Design review of a nanobody against a bacterial mitomycin resistance protein

The starting design is a 124-residue nanobody that sits against the helices and loops of a bacterial mitomycin resistance protein, using all three CDRs and part of its framework. The structures and binding effects described here all come from computational prediction, not from measurement.

Target sequence: MNPAKVDRKHLLHLTDLPNVGPACEKDLQRIGIRVAAQLRGRDAYDMYAQLCLRTGVLHDPCVIDVFLSITRFMQGEAPRPWWAFSAERKATLASEAPLSLG

Starting design: EVQLVESGGRLVRTGGSLRLSCAASGFTLNGYLVGWFRQAPGKEREVVAAIYWSNGRAWHADFVKGRFTISRDNAKNTVYLQMNSLKPEDTAVYYCAAYDLTIGRSSPSDGVYWGQGTQVTVSS

Here is the predicted structure of the unmutated complex.
């Protein structure tokens, strides 16, 4: 869904989440996510690695940005477009610092 | 010159162990996801394991879980695959690949480097 149209009070389907279309919904289901509440406590980088392992392909890095957007939204942050997370992804992956646990 | 070179593939018996190495030269792996893939004759290539270079967090396919371990050595710019309890169905050419996750949207081939592969054969 376009982040500008997201209503936190009406998360009935995964496609009600920011940046999630039908293809992303299928990808979330492939990694065991069927409802928005299951995103709580999930890590976007773990989700990306699981998706690559389950599908057998290397997905576009912007998929990490979509996963960051929905996990942050479920932590209480406002819905934002996926490209707002690209700079964070690049910094996290380039820094040699451990990925956050949690 | 940018290269990934696999080594360590050989013939082993069922139940045996083997360690594969993937050495990167001509670039640093910061920002890369590095993976081991395999392809048996007549089958599609499949992901075996993956590791984020920056922090060493790793994932393994369910069909190798508990038997194979991916790891890295920063000083040697090298990724390993330790394979234990080998089975005949593990027979394949094993490839390493490095995928630059710091790039923007790209085609599937942009920012990816592949090695030439190393043959693993597990006999009964």
């Amino acid at each position: 869904m376009n982040p500008a149209k997201v209503d936190r009070k009406h998360l009935l389907h995964l496609t009600d989440l920011p940046n999630v279309g039908p293809a992303c919904e299928k990808d979330l289901q492939r990694i065991g996510i069927r409802v928005a509440a299951q995103l709580r406590g999930r890590d976007a980088y773990d989700m990306y690695a699981q998706l690559c392992l389950r599908t057998g392909v290397l997905h576009d890095p912007c998929v990490i940005d979509v996963f960051l957007s929905i996990t942050r939204f479920m932590q209480g942050e406002a819905p934002r477009p996926w490209w707002a997370f690209s700079a964070e992804r690049k910094a996290t992956l380039a820094s040699e610092a451990p990925l956050s646990l949690g | 010159e940018v290269q990934l070179v696999e080594s360590g593939g050989r013939l082993v018996r069922t139940g045996g162990s083997l360690r594969l190495s993937c050495a990167a030269s001509g670039f640093t792996l910061n920002g890369y996801l590095v993976g081991w893939f395999r392809q048996a004759p007549g089958k599609e290539r499949e992901v075996v394991a993956a590791i984020y270079w920056s922090n060493g967090r790793a994932w393994h396919a369910d069909f190798v879980k508990g038997r194979f371990t991916i790891s890295r050595d920063n000083a040697k710019n090298t990724v390993y695959l330790q394979m234990n309890s080998l089975k005949p169905e593990d027979t394949a050419v094993y490839y390493c690949a490095a995928y630059d996750l710091t790039i923007g949207r790209s085609s599937p081939s942009d920012g990816v480097y592949w090695g030439q592969g190393t043959q693993v054969t597990v006999s009964s």

Numbering runs sequentially along each chain and follows no antibody scheme. In CDR1, Asn30 hydrogen-bonds to target Glu96. In CDR2, Tyr52 lies against target Tyr45 and Leu93, Arg57 pairs with target Asp43 and Asp46, and Trp59 covers target Asp46, Ala49 and Leu53. In CDR3, Tyr99 rests on target Leu58 and Pro61, and Thr102 on target Lys90. Between them, Leu101 fits among target Tyr48, Pro61 and Leu93 while its backbone hydrogen-bonds to target Arg89. From the framework, Phe37 meets target Leu58, and Val47 meets target Leu53 and Gly56. Each mutant is compared with the parent, meaning the best design so far, and its changes are kept only if it improves on that parent.

1. The changes p.Arg57Lys + p.Ile103Glu replace the CDR2 arginine that forms salt bridges with target Asp43 and Asp46, and a CDR3 isoleucine that grazes target Pro61, Arg89 and Lys90. The pair is predicted to be tolerated, with no gain. Lys57 keeps both salt bridges, and Glu103 only brushes target Pro61. Either positive side chain seems able to serve this acidic patch.

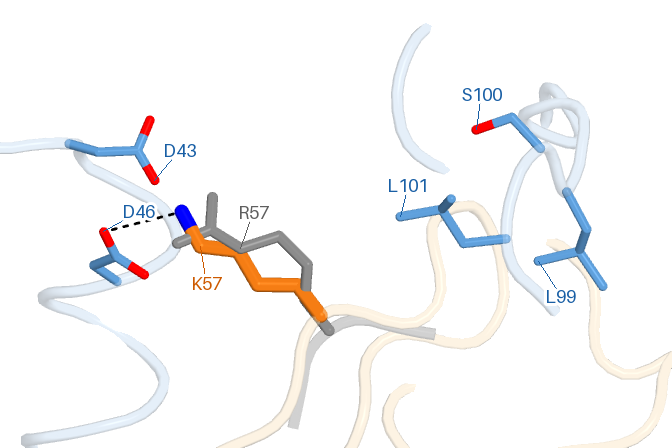
The p.Arg57Lys site, with the old side chain in gray, the new one in orange and target residues, including Asp43 and Asp46, in blue. In every panel, a dashed line is a polar contact in that particular model; the discussion ignores those that don't recur across predictions.

2. In p.Gly31Asn + p.Thr102Ser, a CDR1 glycine at the edge of target Leu93 gains a side chain, and the threonine against target Lys90 loses its methyl group. The modelled interaction gets weaker, and the parent stays. The mutant cannot be placed reliably on the target, so its contacts are unknown, and this comparison alone cannot divide the loss between the two changes.

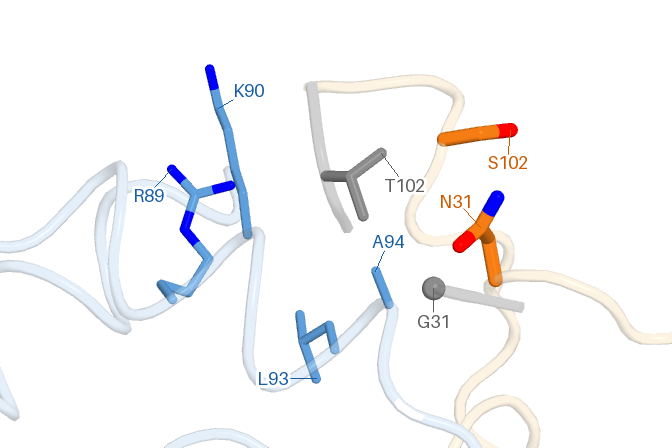
The p.Gly31Asn + p.Thr102Ser sites with target Arg89, Lys90, Leu93 and Ala94.

3. Two hydrogen-bonding residues are replaced in p.Asn30Tyr + p.Tyr52Met. Asn30 bonds to target Glu96, while Tyr52 bonds to the backbone of target Tyr45 and lies against that residue and target Leu93. Predicted affinity is about unchanged. Both bonds disappear, but Tyr30 rests on target Ser95 and Glu96, Met52 keeps the old packing partners, and binder Ile103 settles onto target Pro61. Added packing may offset the lost bonds.

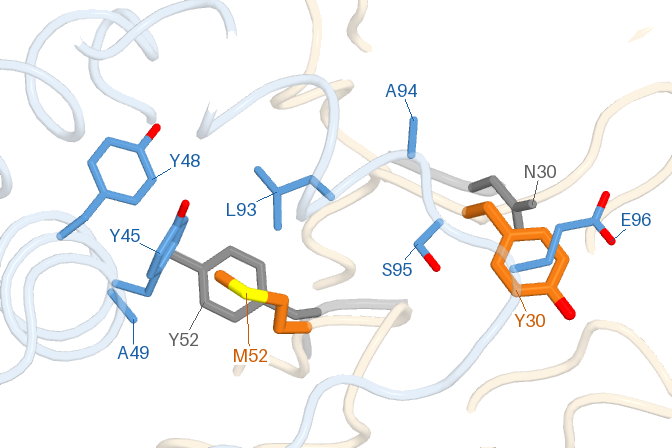
The p.Asn30Tyr + p.Tyr52Met sites with target Tyr45, Leu93, Ser95 and Glu96.

4. The change p.Thr102Val swaps a hydroxyl for a methyl on the CDR3 residue that leans on target Lys90. It is predicted to be tolerated but no better than the parent. Val102 contacts target Leu93 and Ala94 instead, as suits a nonpolar side chain. Elsewhere, binder Arg57 adds packing against target Asp46, and binder Tyr99 hydrogen-bonds to the backbone of target His59. The exchange of contacts appears to be an even one.

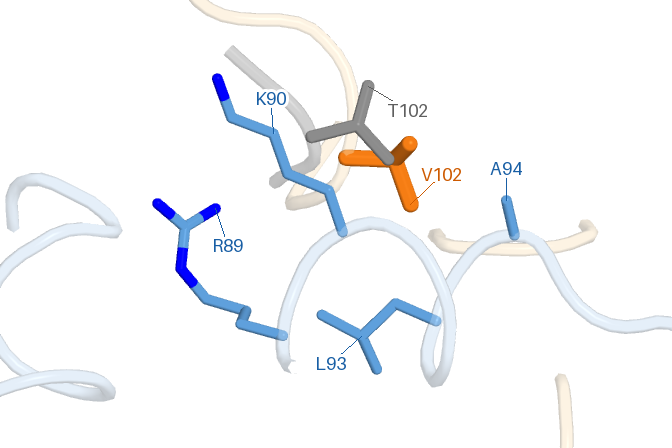
The p.Thr102Val site with target Arg89, Lys90, Leu93 and Ala94.

5. With p.Asn30Glu, an acid replaces the neutral amide that hydrogen-bonds to target Glu96. This is expected to reduce affinity, and the change is dropped. No dependable binding arrangement emerges, but repulsion between the two glutamates is a reasonable inference, since uncharged tyrosine is accepted here in mutant 3.

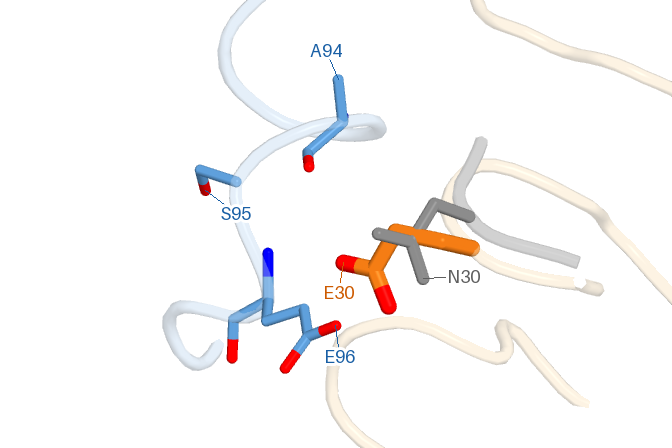
The p.Asn30Glu mutant laid onto the parent's pose, with target Ala94, Ser95 and Glu96.

6. Here p.Gly31Asn is made alone, at the glycine that lightly touches target Leu93. The modelled interaction gets much weaker, and the binder's position becomes uncertain. This change is therefore enough to account for the loss in mutant 2. There may be little room for a side chain, or CDR1 may need a backbone shape that glycine adopts more easily.

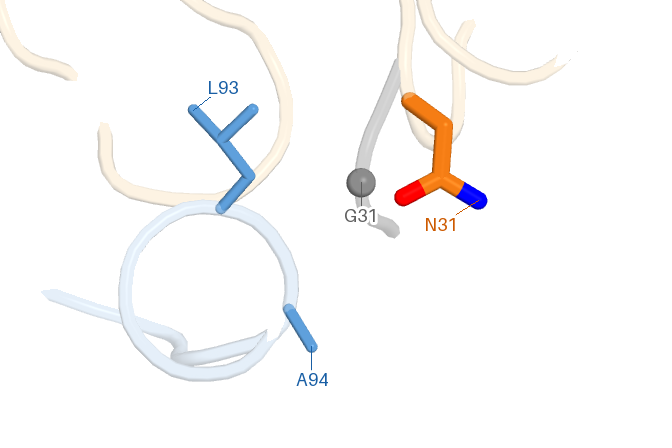
The p.Gly31Asn site with target Leu93 and Ala94.

7. The change p.Tyr52Phe removes the hydroxyl that bonds to the backbone of target Tyr45, leaving the ring that lies against target Tyr45 and Leu93. The modelled interaction holds about level. Phe52 retains both packing contacts without the hydrogen bond. Together with the methionine of mutant 3, this suggests that hydrophobic bulk matters more here than the hydroxyl.

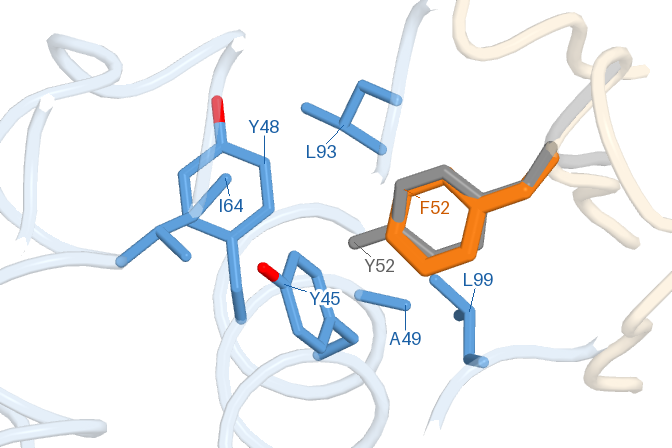
The p.Tyr52Phe site with target residues including Tyr45, Tyr48 and Leu93.

8. In p.Leu33Asp, a short acidic side chain replaces a CDR1 leucine that just reaches target Tyr48 and Leu58. The change is predicted to be severely damaging. The model offers no trustworthy placement from which to read contacts. A likely cause is the cost of stripping water from a carboxylate beside these largely nonpolar residues, although an effect on the nanobody's own fold is also possible.

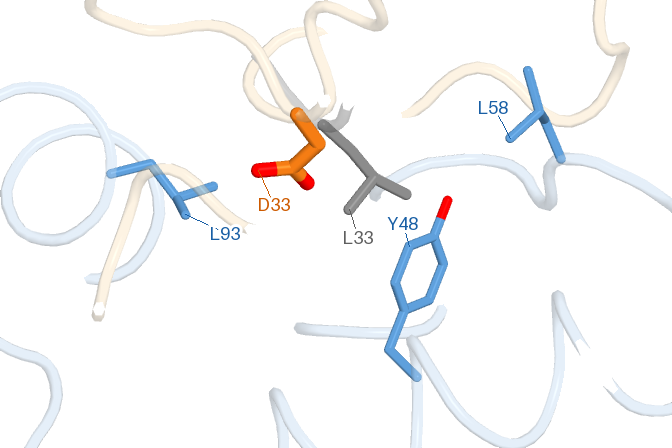
The p.Leu33Asp mutant laid onto the parent's pose, with target Tyr48, Leu58 and Leu93.

9. The change p.Gly104Phe puts a large ring on a CDR3 glycine that skims target Pro61. It is expected to leave affinity much as it is, so the parent stands. Phe104 finds no consistent partner on the target, which probably explains why its added hydrophobic surface earns nothing.

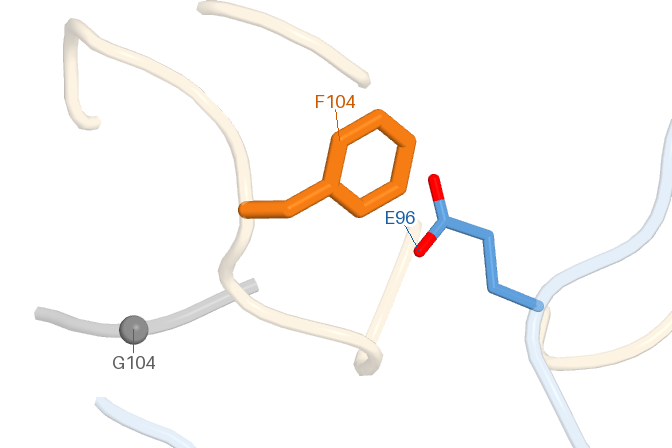
The p.Gly104Phe site, with the parent laid onto the mutant's pose and target Glu96 drawn.

10. With p.Thr102Glu, the threonine beside target Lys90 becomes longer and negatively charged. The modelled interaction gets weaker. The pose is too uncertain to show whether a salt bridge with that lysine forms. Since valine is accepted here and rests on target Leu93 and Ala94, the site may prefer a compact, uncharged residue despite the nearby positive charge.

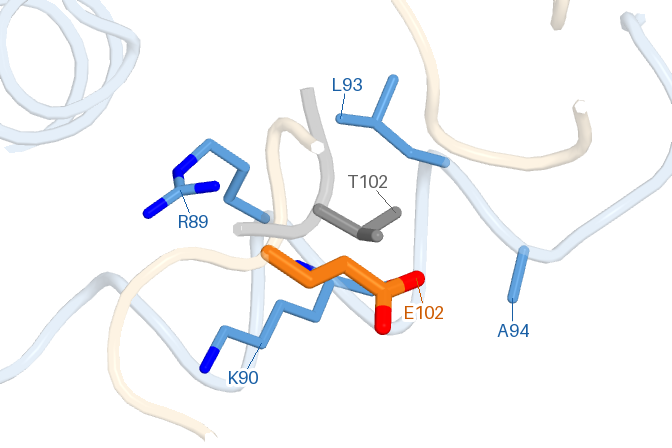
The p.Thr102Glu site with target Arg89, Lys90, Leu93 and Ala94.

11. The change p.Ser54Ala takes the hydroxyl from a CDR2 serine in slight contact with target Thr92, Leu93, Glu96 and Ala97. It is predicted to be tolerated, without benefit. Ala54 sits just as loosely by target Leu93, Ser95 and Glu96, so the hydroxyl appears to contribute little.

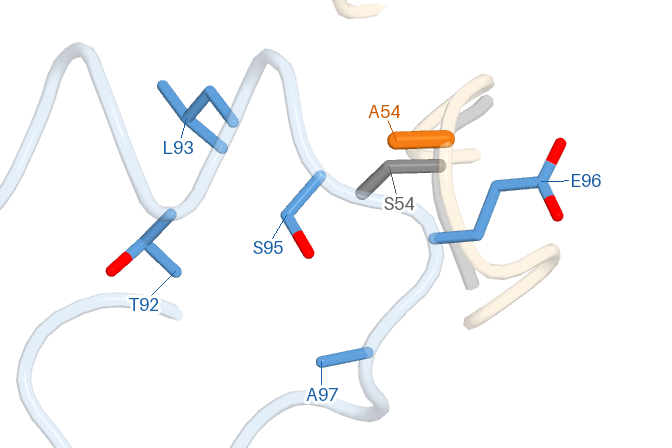
The p.Ser54Ala site with target Thr92, Leu93, Ser95, Glu96 and Ala97.

12. The pair p.Tyr52Thr + p.Ser54Ile shrinks the residue lying on target Tyr45 and Leu93 and enlarges the serine that fringes target Thr92, Leu93, Glu96 and Ala97. Together they are expected to reduce affinity, and no reliable complex is obtained. Threonine may be too short to fill the space that tyrosine, phenylalanine or methionine occupies, or isoleucine may crowd a site suited to serine and alanine. Neither is tested alone.

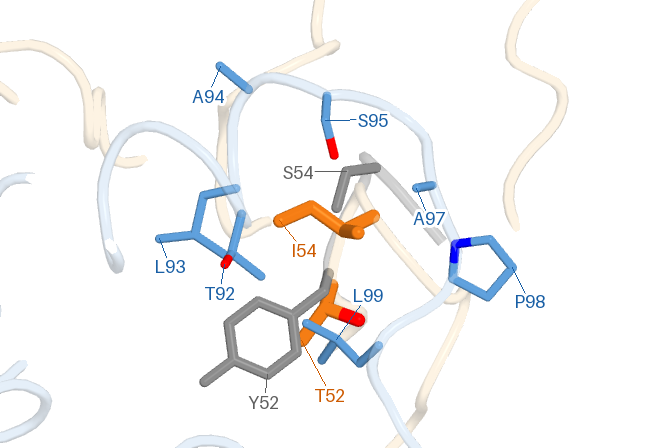
The p.Tyr52Thr + p.Ser54Ile mutant laid onto the parent's pose, with target residues including Thr92, Leu93 and Ala97.

13. In p.Leu33Phe, an aromatic ring replaces the leucine that just reaches target Tyr48 and Leu58. The modelled interaction gets much stronger, and this mutant becomes the parent. Phe33 nestles against target Tyr48, Ala49, Cys52 and Leu58. In CDR3, Tyr99 adds contact with target Asp60, and Thr102 with target Leu93. The ring probably fills a hydrophobic hollow that leucine leaves partly empty, which would also explain the poor showing of aspartate.

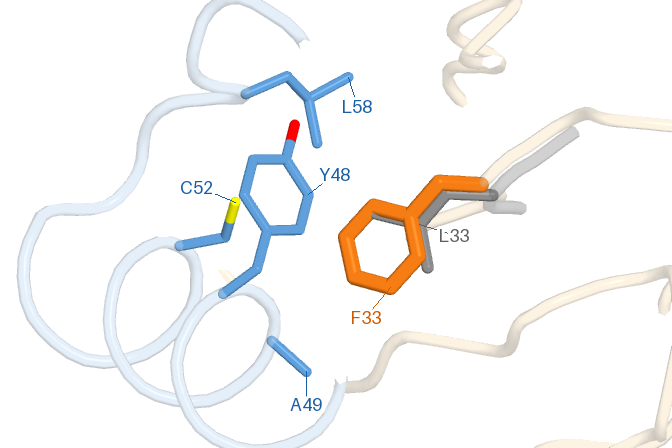
The p.Leu33Phe site with target Tyr48, Ala49, Cys52 and Leu58.

14. Both changes in p.Gly104Asp + p.Val112Leu fall in CDR3, where Gly104 now grazes target Lys90 and Val112 has no lasting target contact. The pair is predicted to be advantageous, and both are carried into the new parent. Asp104 forms salt bridges with target Arg89 and Lys90, while Leu112 just brushes target Leu58. Charge pairing, which phenylalanine at 104 cannot offer, is a plausible contributor, but the two changes are not separated.

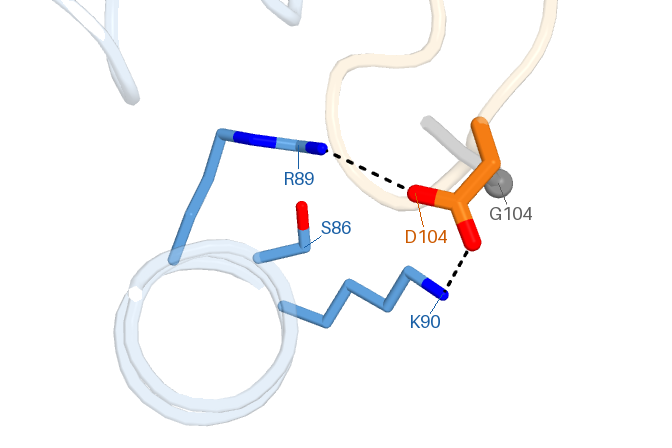
The p.Gly104Asp site with target Ser86, Arg89 and Lys90.

15. The mutant p.Tyr99His + p.Leu101Tyr alters the tyrosine lying along the target loop from Leu58 to Pro61 and the leucine seated among target Tyr48, Pro61 and Leu93. It is expected to reduce affinity sharply and is not kept. His99 contacts target Leu58 and Pro61 and hydrogen-bonds to the backbone of target His59. Tyr101 hydrogen-bonds to target Tyr48, lies against target Tyr48, Ile64 and Leu93, and keeps its backbone bond to target Arg89. These contacts do not readily explain so large a loss. Tyrosine may fit the leucine's niche poorly, or burying the more polar histidine may be costly.

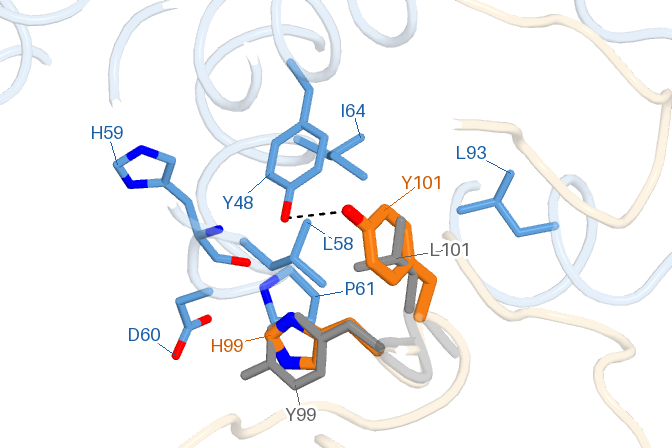
The p.Tyr99His + p.Leu101Tyr sites with target residues including Tyr48, His59, Pro61 and Ile64.

16. The pair p.Asn55Phe + p.Ile103Leu replaces a CDR2 asparagine at the margin of target Ala97 and Leu99, and an isoleucine whose backbone now bonds to target Arg89. It is predicted to be damaging. Phe55 spreads over target Tyr45, Thr92, Leu93 and Leu99, and Leu103 keeps the backbone bond. Binder Ser54 gains a hydrogen bond to the backbone of target Leu93, and binder Leu101 reaches target Ile64. However, binder Tyr99 loses target His59 and Asp60, and binder Thr102 loses target Ala94. The gains around CDR2 may come at the expense of how CDR3 sits.

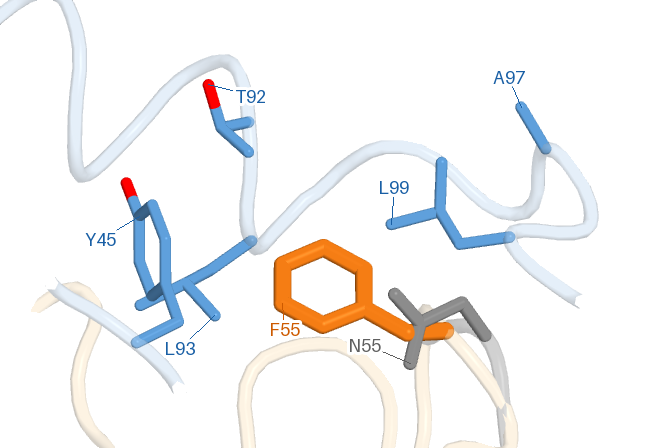
The p.Asn55Phe site with target Tyr45, Thr92, Leu93, Ala97 and Leu99.

17. In p.Ile103Glu + p.Asp104Glu, glutamates replace the isoleucine bonded through its backbone to target Arg89 and the aspartate paired with target Arg89 and Lys90. The modelled interaction is about as strong as before, and the parent is retained. Glu103 loses the backbone bond and only skims target Pro61, while Glu104 keeps both salt bridges and lies along target Lys90. Either acid appears to serve at 104.

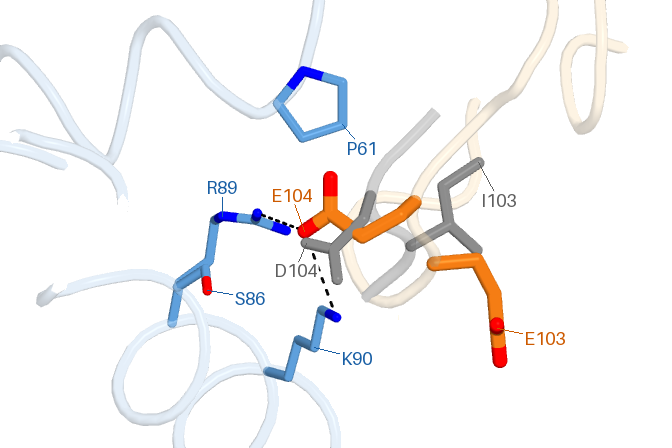
The p.Ile103Glu + p.Asp104Glu sites with target Pro61, Ser86, Arg89 and Lys90.

18. The change p.Tyr99Ala trims to a methyl group the side chain that covers target Leu58, His59, Asp60 and Pro61. It is expected to enhance affinity, and the mutant becomes the parent. Ala99 touches only target Leu58, but binder Arg105 now rests on target Pro61, and framework Phe37 reaches target Gly56. Binder Asp104 also comes near the like-charged target Asp65, a possible cost. Removing the ring probably lets neighbouring residues settle closer to the target loop, so a residue with many contacts is not necessarily the best fit.

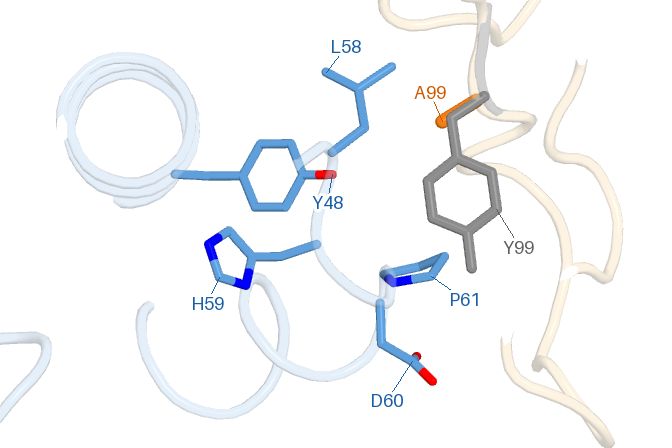
The p.Tyr99Ala site with target Tyr48, Leu58, His59, Asp60 and Pro61.

19. With p.Asn55Asp, the CDR2 amide that now lies against target Leu99 becomes an acid of similar size. The change is predicted to be tolerated, but it brings no gain and is not kept. Asp55 gives up that contact and only grazes target Ala97, suggesting that the contact contributes little.

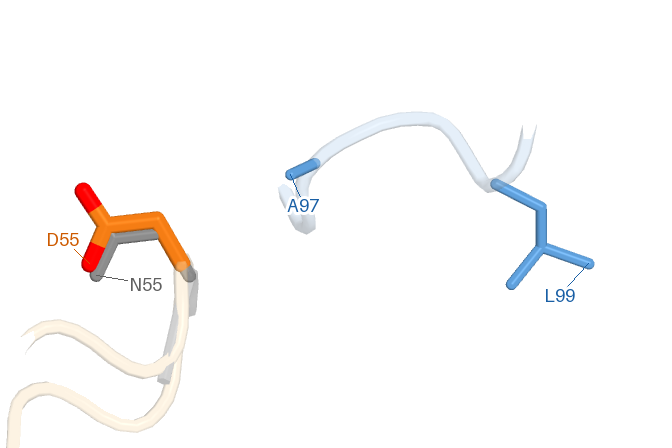
The p.Asn55Asp site with target Ala97 and Leu99.

The best design overall is mutant 18, which carries p.Leu33Phe + p.Tyr99Ala + p.Gly104Asp + p.Val112Leu. Its modelled interaction is much stronger than that of the starting design, and its interface is predicted with confidence.

Final design: EVQLVESGGRLVRTGGSLRLSCAASGFTLNGYFVGWFRQAPGKEREVVAAIYWSNGRAWHADFVKGRFTISRDNAKNTVYLQMNSLKPEDTAVYYCAAADLTIDRSSPSDGLYWGQGTQVTVSS

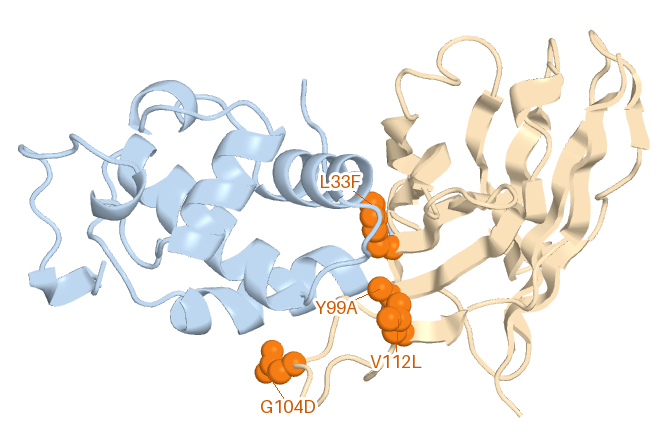
The whole final complex, with the target in pale blue, the binder in pale orange and the side chains that differ from the start as orange spheres.

The predictions favor a binder with a hydrophobic centre flanked by complementary charges. The clearest preference is for phenylalanine at binder position 33, against target Tyr48, Ala49, Cys52 and Leu58. Binder Phe37, Ala99 and Leu112 also gather around target Leu58, and alanine is preferred to tyrosine at 99, with binder Arg105 lying along the same target loop. Binder position 52 appears to need a sizeable hydrophobic side chain against target Tyr45 and Leu93. Binder Val47, Trp59 and Leu101 supply further packing, although none is varied alone. On the flanks, the models favor a positive residue at binder position 57 for target Asp43 and Asp46, and an acid at 104 for target Arg89 and Lys90.

The predictions argue against aspartate at binder position 33, glutamate at 30 or 102, and asparagine in place of Gly31. They also disfavor p.Tyr52Thr + p.Ser54Ile, p.Tyr99His + p.Leu101Tyr and p.Asn55Phe + p.Ile103Leu, although the responsible change in each pair is unresolved. Added bulk is favored where it seems to fill an existing hollow, and added charge where it reaches an opposite charge on the target.